Recognition of a helical acetyltransferase surface by a nanobody

A tyrosine, the only one in the target sequence, stands on a helix among leucines and charged side chains, offering both a flat ring and a hydroxyl. The target is an acetyltransferase from Synechococcales, or possibly one domain of it, and the binder is a 126-residue nanobody. All complexes here are modeled and all binding outcomes are predictions, with nothing measured.

Target: MAEPTLQELQDSIEELEAYRNRLRDDVIAMGKKLKLPQKRIDATVAEHAELQRLEEVLEQLLKQRDTMANA

Starting nanobody: QVQLVESGGGLVQPGGSLRLSCAASGSKKKKELEGWYRQAPGKQRELVAHIFRKRFTLYADSVKGRFTISRDNAKNTVYLQMNSLKPEDTAVYYCNEFGWGPEGVNSRRMKEYVSWGQGTQVTVSS

A model of the two together, with the target as the first chain:
Amino acid sequence: MAEPTLQELQDSIEELEAYRNRLRDDVIAMGKKLKLPQKRIDATVAEHAELQRLEEVLEQLLKQRDTMANA
Amino acid sequence: QVQLVESGGGLVQPGGSLRLSCAASGSKKKKELEGWYRQAPGKQRELVAHIFRKRFTLYADSVKGRFTISRDNAKNTVYLQMNSLKPEDTAVYYCNEFGWGPEGVNSRRMKEYVSWGQGTQVTVSS
Repeated sequence: MAEPTLQELQDSIEELEAYRNRLRDDVIAMGKKLKLPQKRIDATVAEHAELQRLEEVLEQLLKQRDTMANA
Repeated sequence: QVQLVESGGGLVQPGGSLRLSCAASGSKKKKELEGWYRQAPGKQRELVAHIFRKRFTLYADSVKGRFTISRDNAKNTVYLQMNSLKPEDTAVYYCNEFGWGPEGVNSRRMKEYVSWGQGTQVTVSS
């Protein structure tokens, strides 16, 4: 049985964080290209549905890492 | 262009089982995670399960122990095996794929990162 190790989970967290950061940076870059005020760019990032979904996934992975580290 | 097509939904009695399929035609260059979300009438689309590039799986608490996500790379298809179905599982189920779009293109739109299927209805009712 190939259950994930704590290291494999940590590697997945880091990979997903990098992916989330690239998507966030691209959203910000598009806002700047469109000359949106910074306040609008911040709101766009905060309200971005796919980024919110990635944040939820990351939060759950972090909770699982904490659970595995304490077991 | 990536297209995701869900199938396998239907009407089932409580306690029953269904297997959903998500067939992809075309794929992002590198897939980070694939998954299933669901949306019941009047509710927001919610996470059900994800499977990651390194095969780690993640489930919503409400489905743990009852649902299993899996992938067949040869068929470019992701499955959701749903057992012990309950009326609260009634929803439209959507598969999705987070990945890397074409490198460096100026059209960094959501289509370049995330693809969604059209949805398949699951109804659990006596």

Residues are numbered sequentially along each chain, not by an antibody convention. The tyrosine is target Y19, and the binder's CDR3 initially meets it with F98, G99, W100 and Y113. CDR1 lies against target E15, while CDR2 covers a nonpolar stretch including target P4, L9, V57 and L61. Both chains have an R53. Every substitution is in the binder, and each variant is built on and compared with the reference, the best design so far.

E32T/F56I/F98S is predicted to be advantageous and becomes the reference. In CDR1, T32 removes a negative charge from beside target E15, keeps the packing on E15 and Y19, and reaches L16. In CDR2, I56 retains target P4 and L9 but trades L61 and Q64 for E8. In CDR3, F98 lay against target Y19 and L54; S98 still touches Y19 and hydrogen-bonds to target E50 and R53. Less repulsion and better polar pairing are plausible reasons, but the whole pose shifts and no single substitution can take the credit.

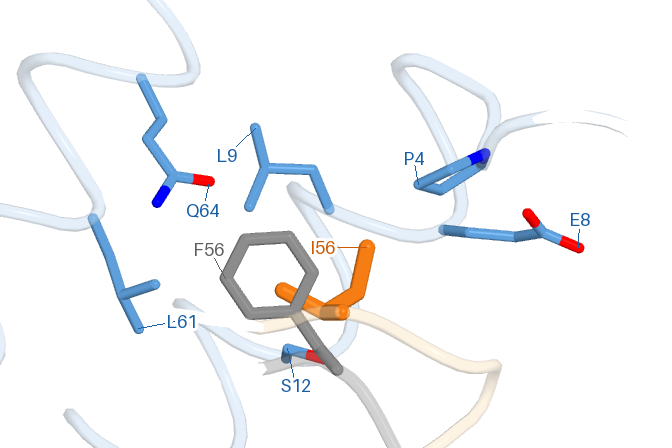
F56I beside target P4, E8, L9 and L61, with the old side chain gray, the new one orange and target residues blue. Dashes in these pictures mark polar contacts in a single prediction; the discussion ignores those that don't recur across predictions.

With T32L/F52Y/Y59E, predicted binding is weaker. L32 loses target L16. In CDR2, Y52 leaves the phenylalanine's contacts with target V57 and L61, resting on S12 and L16 and hydrogen-bonding to E15 and the S12 backbone. Position 59, previously at the fringe of target Q60, makes no lasting contact. The new hydrogen bonds may not repay the lost nonpolar packing.

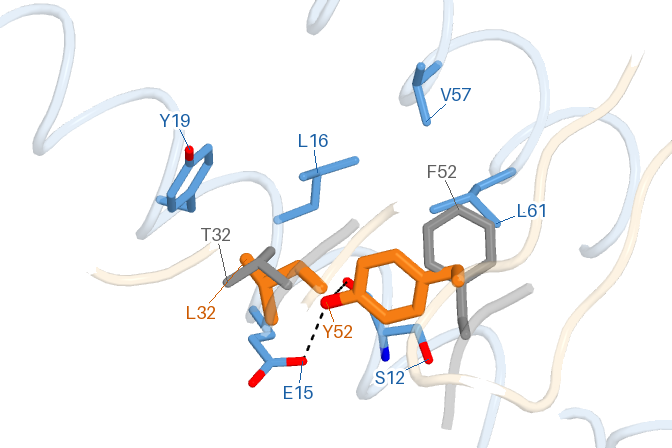
F52Y and T32L among target S12, E15, L16, Y19, V57 and L61.

L58D/E112K is predicted to be severely damaging, and the model cannot place it reliably. In the reference, L58 of CDR2 touches target Q60, and E112 of CDR3 lies along Y19, R22 and L23, close to D26. Lysine might seem a better neighbor for D26, but it would also bring positive charge toward R22, while aspartate at 58 gives up a hydrophobic side chain. Either could contribute.

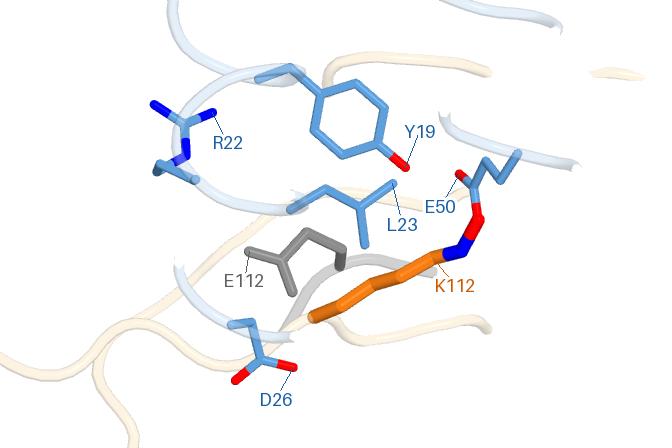
E112K with target Y19, R22, L23 and D26.

L33W/W100Y scores below the reference. L33 of CDR1 only grazes target R53, L54 and V57, whereas tryptophan packs against L16, Y19 and L54. Y100 keeps the tryptophan's contact with target R22 and adds Y19. Meanwhile binder T32 loses L16 and E112 loses Y19, so the new rings may be displacing useful neighbors.

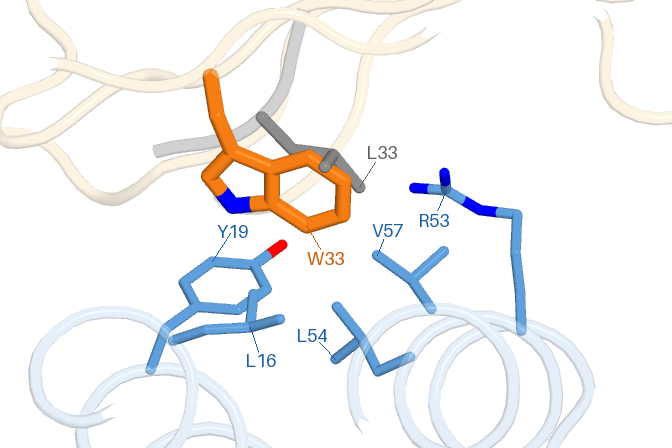
L33W among target L16, Y19, R53, L54 and V57.

K54W/R55D is far less likely to bind, by the model, and yields no trustworthy complex. In the reference, K54 rests against target E8 and R55 just brushes P4. Removing two positive charges from CDR2 and adding a negative one probably suits this acidic helix, with its E8, D11 and E15, poorly.

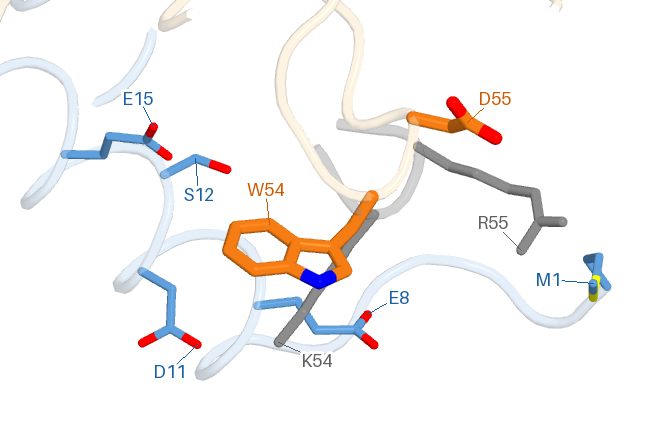
K54W and R55D, laid onto the reference pose, near target E8, D11, S12 and E15.

F52D/T57R is predicted to diminish binding sharply. D52 hydrogen-bonds to target S12 but abandons V57 and L61. Binder T57 had a backbone hydrogen bond to target Q64; arginine touches M1 instead. A carboxylate is costly to strip of water and is probably a poor occupant of the nonpolar site at 52, though the lost backbone bond may also count.

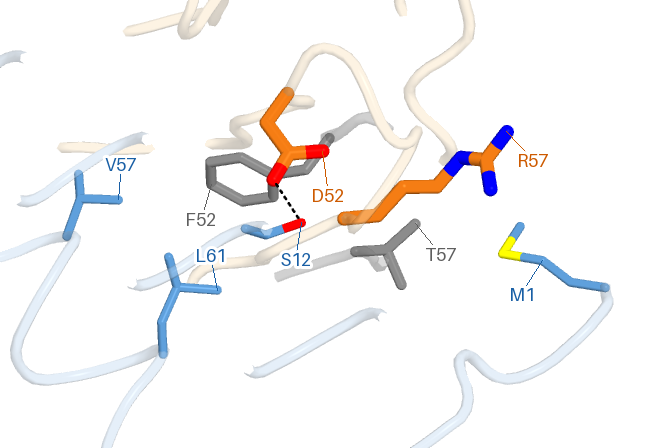
F52D and T57R with target M1, S12, V57 and L61.

F52W/R53T/I56L falls far below the reference, with no dependable binding geometry. It enlarges the ring that meets target V57 and L61, removes the arginine that forms a salt bridge with target E15, and rebranches the side chain on P4, E8 and L9. Crowding and the missing ion pair are both possible causes.

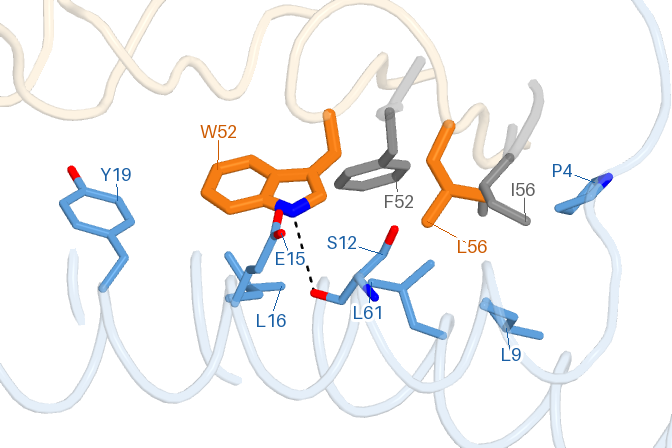
I56L and F52W with target P4, L9, S12, L16 and L61.

For F52Y/N96L/E112K, predicted binding is much weaker, and the position of the nanobody is again uncertain. N96, at the base of CDR3, hydrogen-bonds to target R53 in the reference, which a leucine side chain cannot do. The hydroxyl at 52 and the positive charge at 112 have each appeared in a poorer variant already, making them suspects without separating their effects.

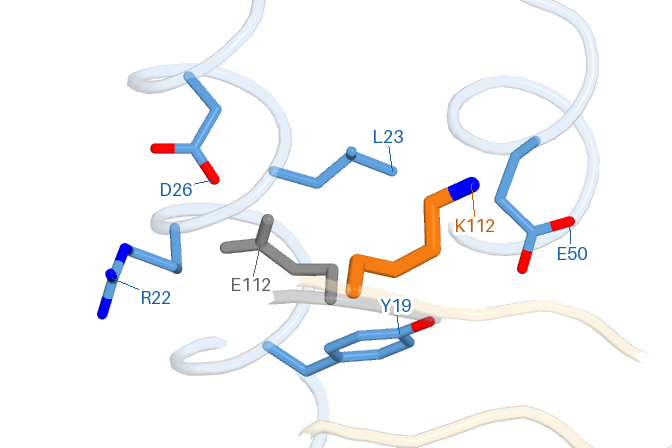
E112K beside target Y19, R22, L23 and D26.

L33Y/E112D is predicted to be damaging. Y33 fills out the leucine's marginal contacts, packing on target L16, Y19 and L54 and hydrogen-bonding to E50. The shorter D112 withdraws from Y19, R22 and L23, and binder Y37 loses its hydrogen bond to target R53. As with tryptophan, a ring at 33 gains local contacts in a design that fares worse overall.

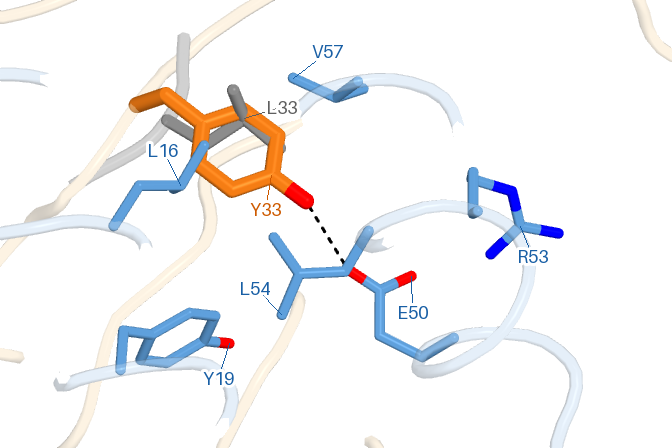
L33Y among target L16, Y19, E50 and L54.

F52P/R55T/I56L is predicted to be very damaging, and the model settles on no reliable pose. Proline removes the ring from target V57 and L61 and constrains the CDR2 backbone. T55 drops a peripheral charge near target P4, and L56 alters the shape presented to P4, E8 and L9. A distorted loop is conceivable, but there are no dependable contacts to show it.

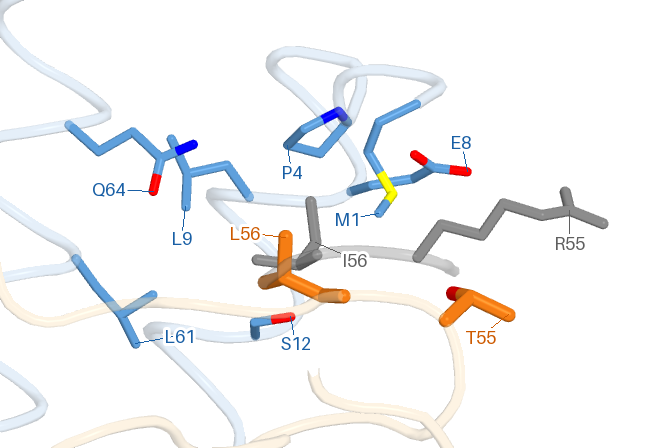
I56L and R55T with target M1, P4, E8 and L9.

T32I/F52L is predicted to boost binding and is carried forward as the reference. I32 keeps the threonine's contacts with target E15, L16 and Y19, replacing a hydroxyl with hydrocarbon while preserving the branch next to the backbone. L52 keeps target L61 and releases V57, which binder L33 now touches. Binder H50 gains a hydrogen bond to target R53, and binder R53 gains a backbone hydrogen bond to S12. The two aliphatic residues together seem to let the loops settle more snugly.

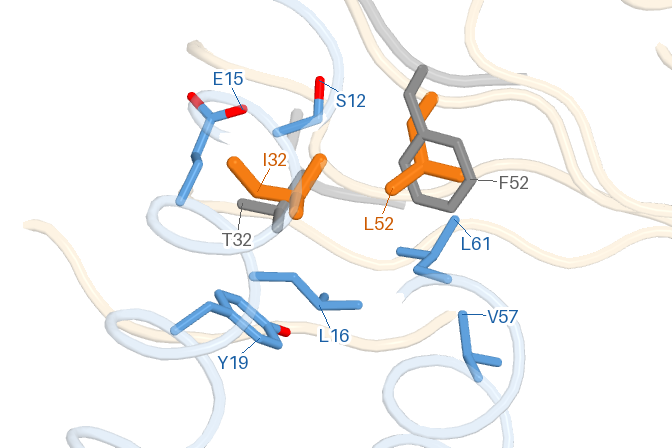
T32I and F52L among target E15, L16, Y19, V57 and L61.

K54V/R55G scores far below this reference. V54 gives up the lysine's contact with target E8 and only skims M1 and S12; G55 loses a faint contact with A2. The pose moves, and the backbone hydrogen bonds from binder R53 to S12 and binder T57 to Q64 disappear. Once more, removing both positive charges at the CDR2 tip accompanies a large predicted loss.

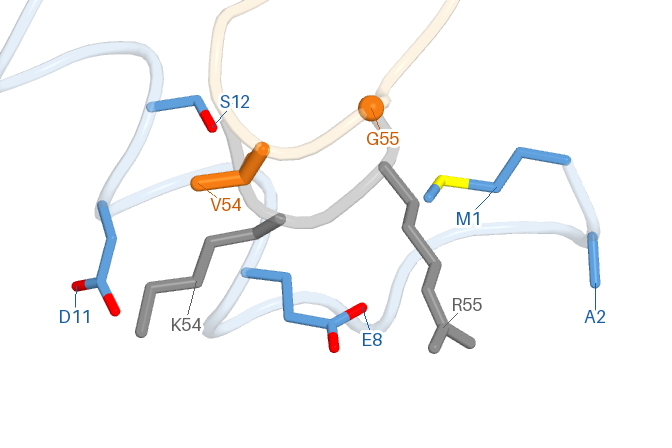
K54V and R55G near target M1, A2, E8 and S12.

S98A/W100M/Y113Q is predicted to be tolerated, with no clear change, so the reference stays. A98 loses the serine's hydrogen bonds to target E50 and R53, and Q113 lacks the backbone bond to Y19. M100 packs on Y19 and R22 as tryptophan did. Binder N96 regains its bond to target R53, perhaps compensating. Neither the hydroxyl at 98 nor the rings at 100 and 113 appear indispensable.

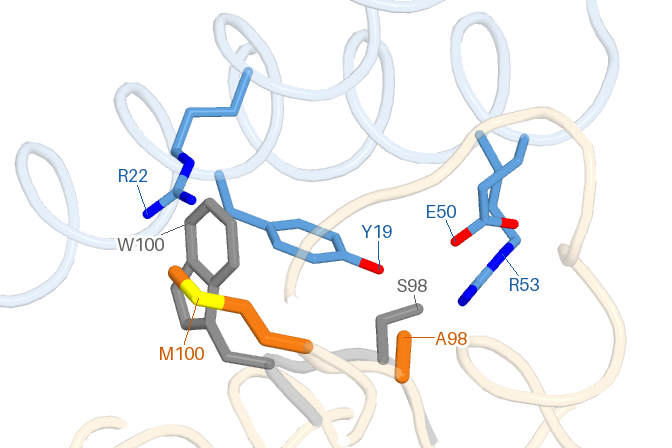
S98A and W100M with target Y19, R22, E50 and R53.

R55F/W100Q/Y113V is predicted to diminish binding greatly. F55 reaches target P4 and E8, where arginine hardly touched the target. However, Q100 loses R22 and only grazes Y19, V113 lacks the backbone bond to Y19, and the pose shifts. The contrast with methionine suggests that position 100 benefits from nonpolar surface, although the other substitutions cloud the comparison.

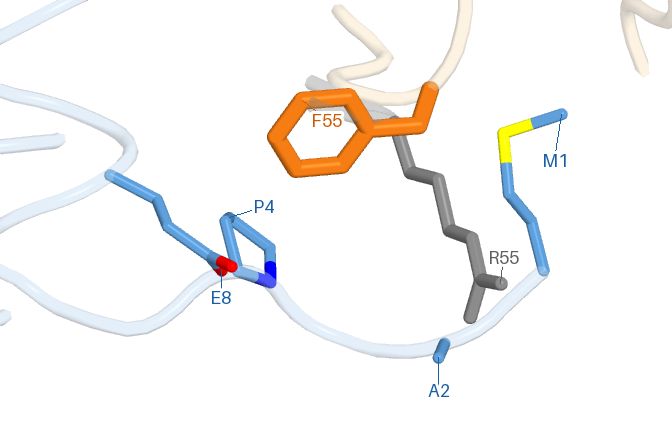
R55F beside target M1, A2, P4 and E8.

L58D/W100Y/V114G is much less likely to bind, by the model. Y100 preserves the contacts with target Y19 and R22. D58, however, loses the leucine's packing on Q60 and L61, and G114 in CDR3 nearly lets go of target E50. Lost hydrophobic cover at 58 and 114 is a reasonable explanation, though tyrosine at 100 is not cleared.

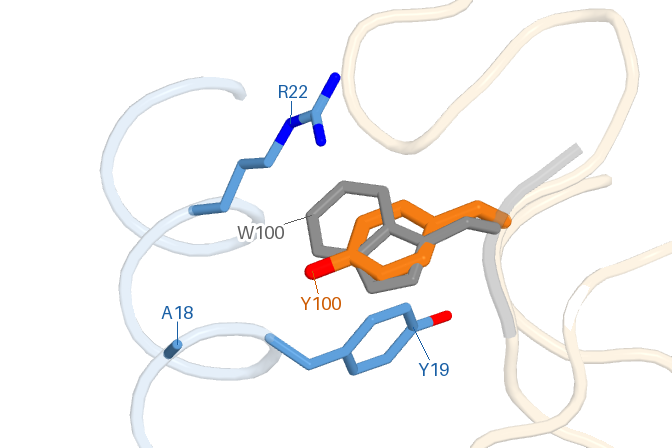
W100Y with target A18, Y19 and R22.

R55G/E112D leaves predicted binding about level and is not retained. G55 forfeits only a glancing contact with target A2. D112 loses much more: packing on Y19, R22 and L23, a salt bridge to R22 and a hydrogen bond to the L23 backbone. Relief from nearby target D26, and new packing of binder M110 on L23 and E50, may offset this. The result also points toward K54V and L33Y as the likelier liabilities in the earlier pairings with these substitutions.

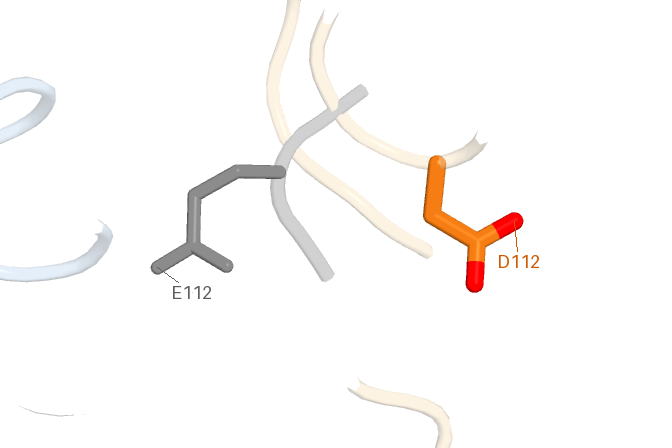
E112D, with the old binder laid onto the new pose and no target residue close enough to be drawn.

L33A/L52K is predicted to be highly damaging, and no credible arrangement of the complex emerges. In the reference these leucines meet target V57 and L61, respectively. Alanine probably leaves a gap, while lysine brings a charge to a hydrophobic patch.

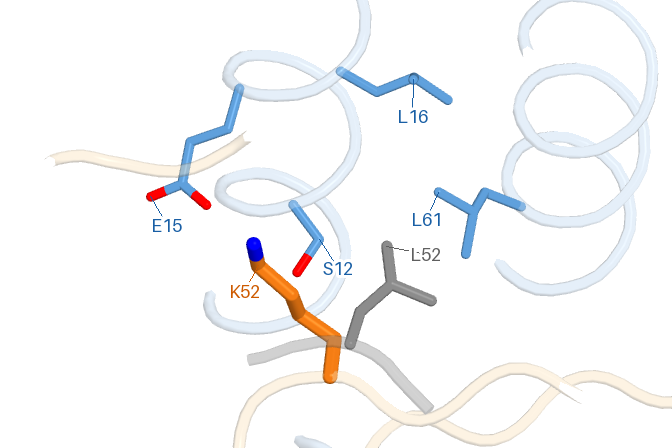
L52K with target S12, E15, L16 and L61.

L52W/I56V/L58T scores well below the reference, a large predicted loss. W52 adds target S12 and V57 to its contact with L61, and V56 keeps P4 and L9 while adding E8. T58 largely withdraws from Q60 and L61, binder I32 loses L16, and binder R53 loses its backbone bond to S12. The bulky ring may hold the loops away, and the shorter residue at 58 may compound the problem.

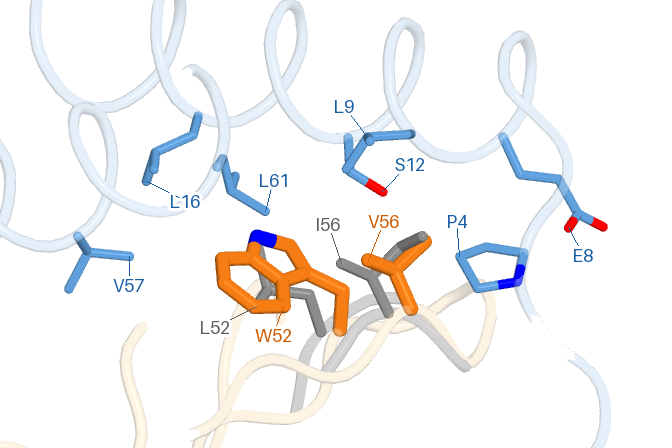
I56V and L52W among target P4, E8, L9, S12, V57 and L61.

The best design overall is the T32I/F52L variant, which differs from the start by E32I/F52L/F56I/F98S. It is predicted to bind more strongly than the starting nanobody, and its interface is modeled with confidence.

Final nanobody: QVQLVESGGGLVQPGGSLRLSCAASGSKKKKILEGWYRQAPGKQRELVAHILRKRITLYADSVKGRFTISRDNAKNTVYLQMNSLKPEDTAVYYCNESGWGPEGVNSRRMKEYVSWGQGTQVTVSS

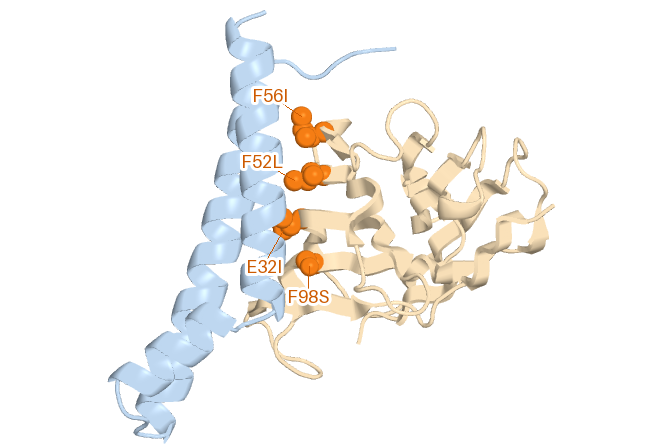
The final complex, with the target pale blue, the binder pale orange and the side chains that differ from the start as orange spheres.

The predictions favor medium-sized aliphatic side chains against this target's nonpolar stripe: binder I32 on target L16 and Y19, L33 on V57, L52 on L61, I56 on P4 and L9, and L58 on Q60 and L61. Target Y19 and R22 are well served by tryptophan at 100, with methionine tolerated, and a small residue suffices at 98. Around this core, the favored design sets binder K30, R53 and K54 against the acidic helix bearing target E8 and E15, and offers hydrogen bonds from Y37, H50 and S98 to target R53. Positions 55 and 113 allow some latitude, as does the length of the acid at 112.

The predictions disfavor large rings or alanine at 33; charge, proline, tyrosine or tryptophan at 52; short polar residues at 58; lysine at 112; and loss of both positive charges at 54 and 55. Because the substitutions come in groups, each of these preferences is an inference. Across the variants, extra contacts at one position often come with losses at its neighbors, and the model favors side chains that fit together.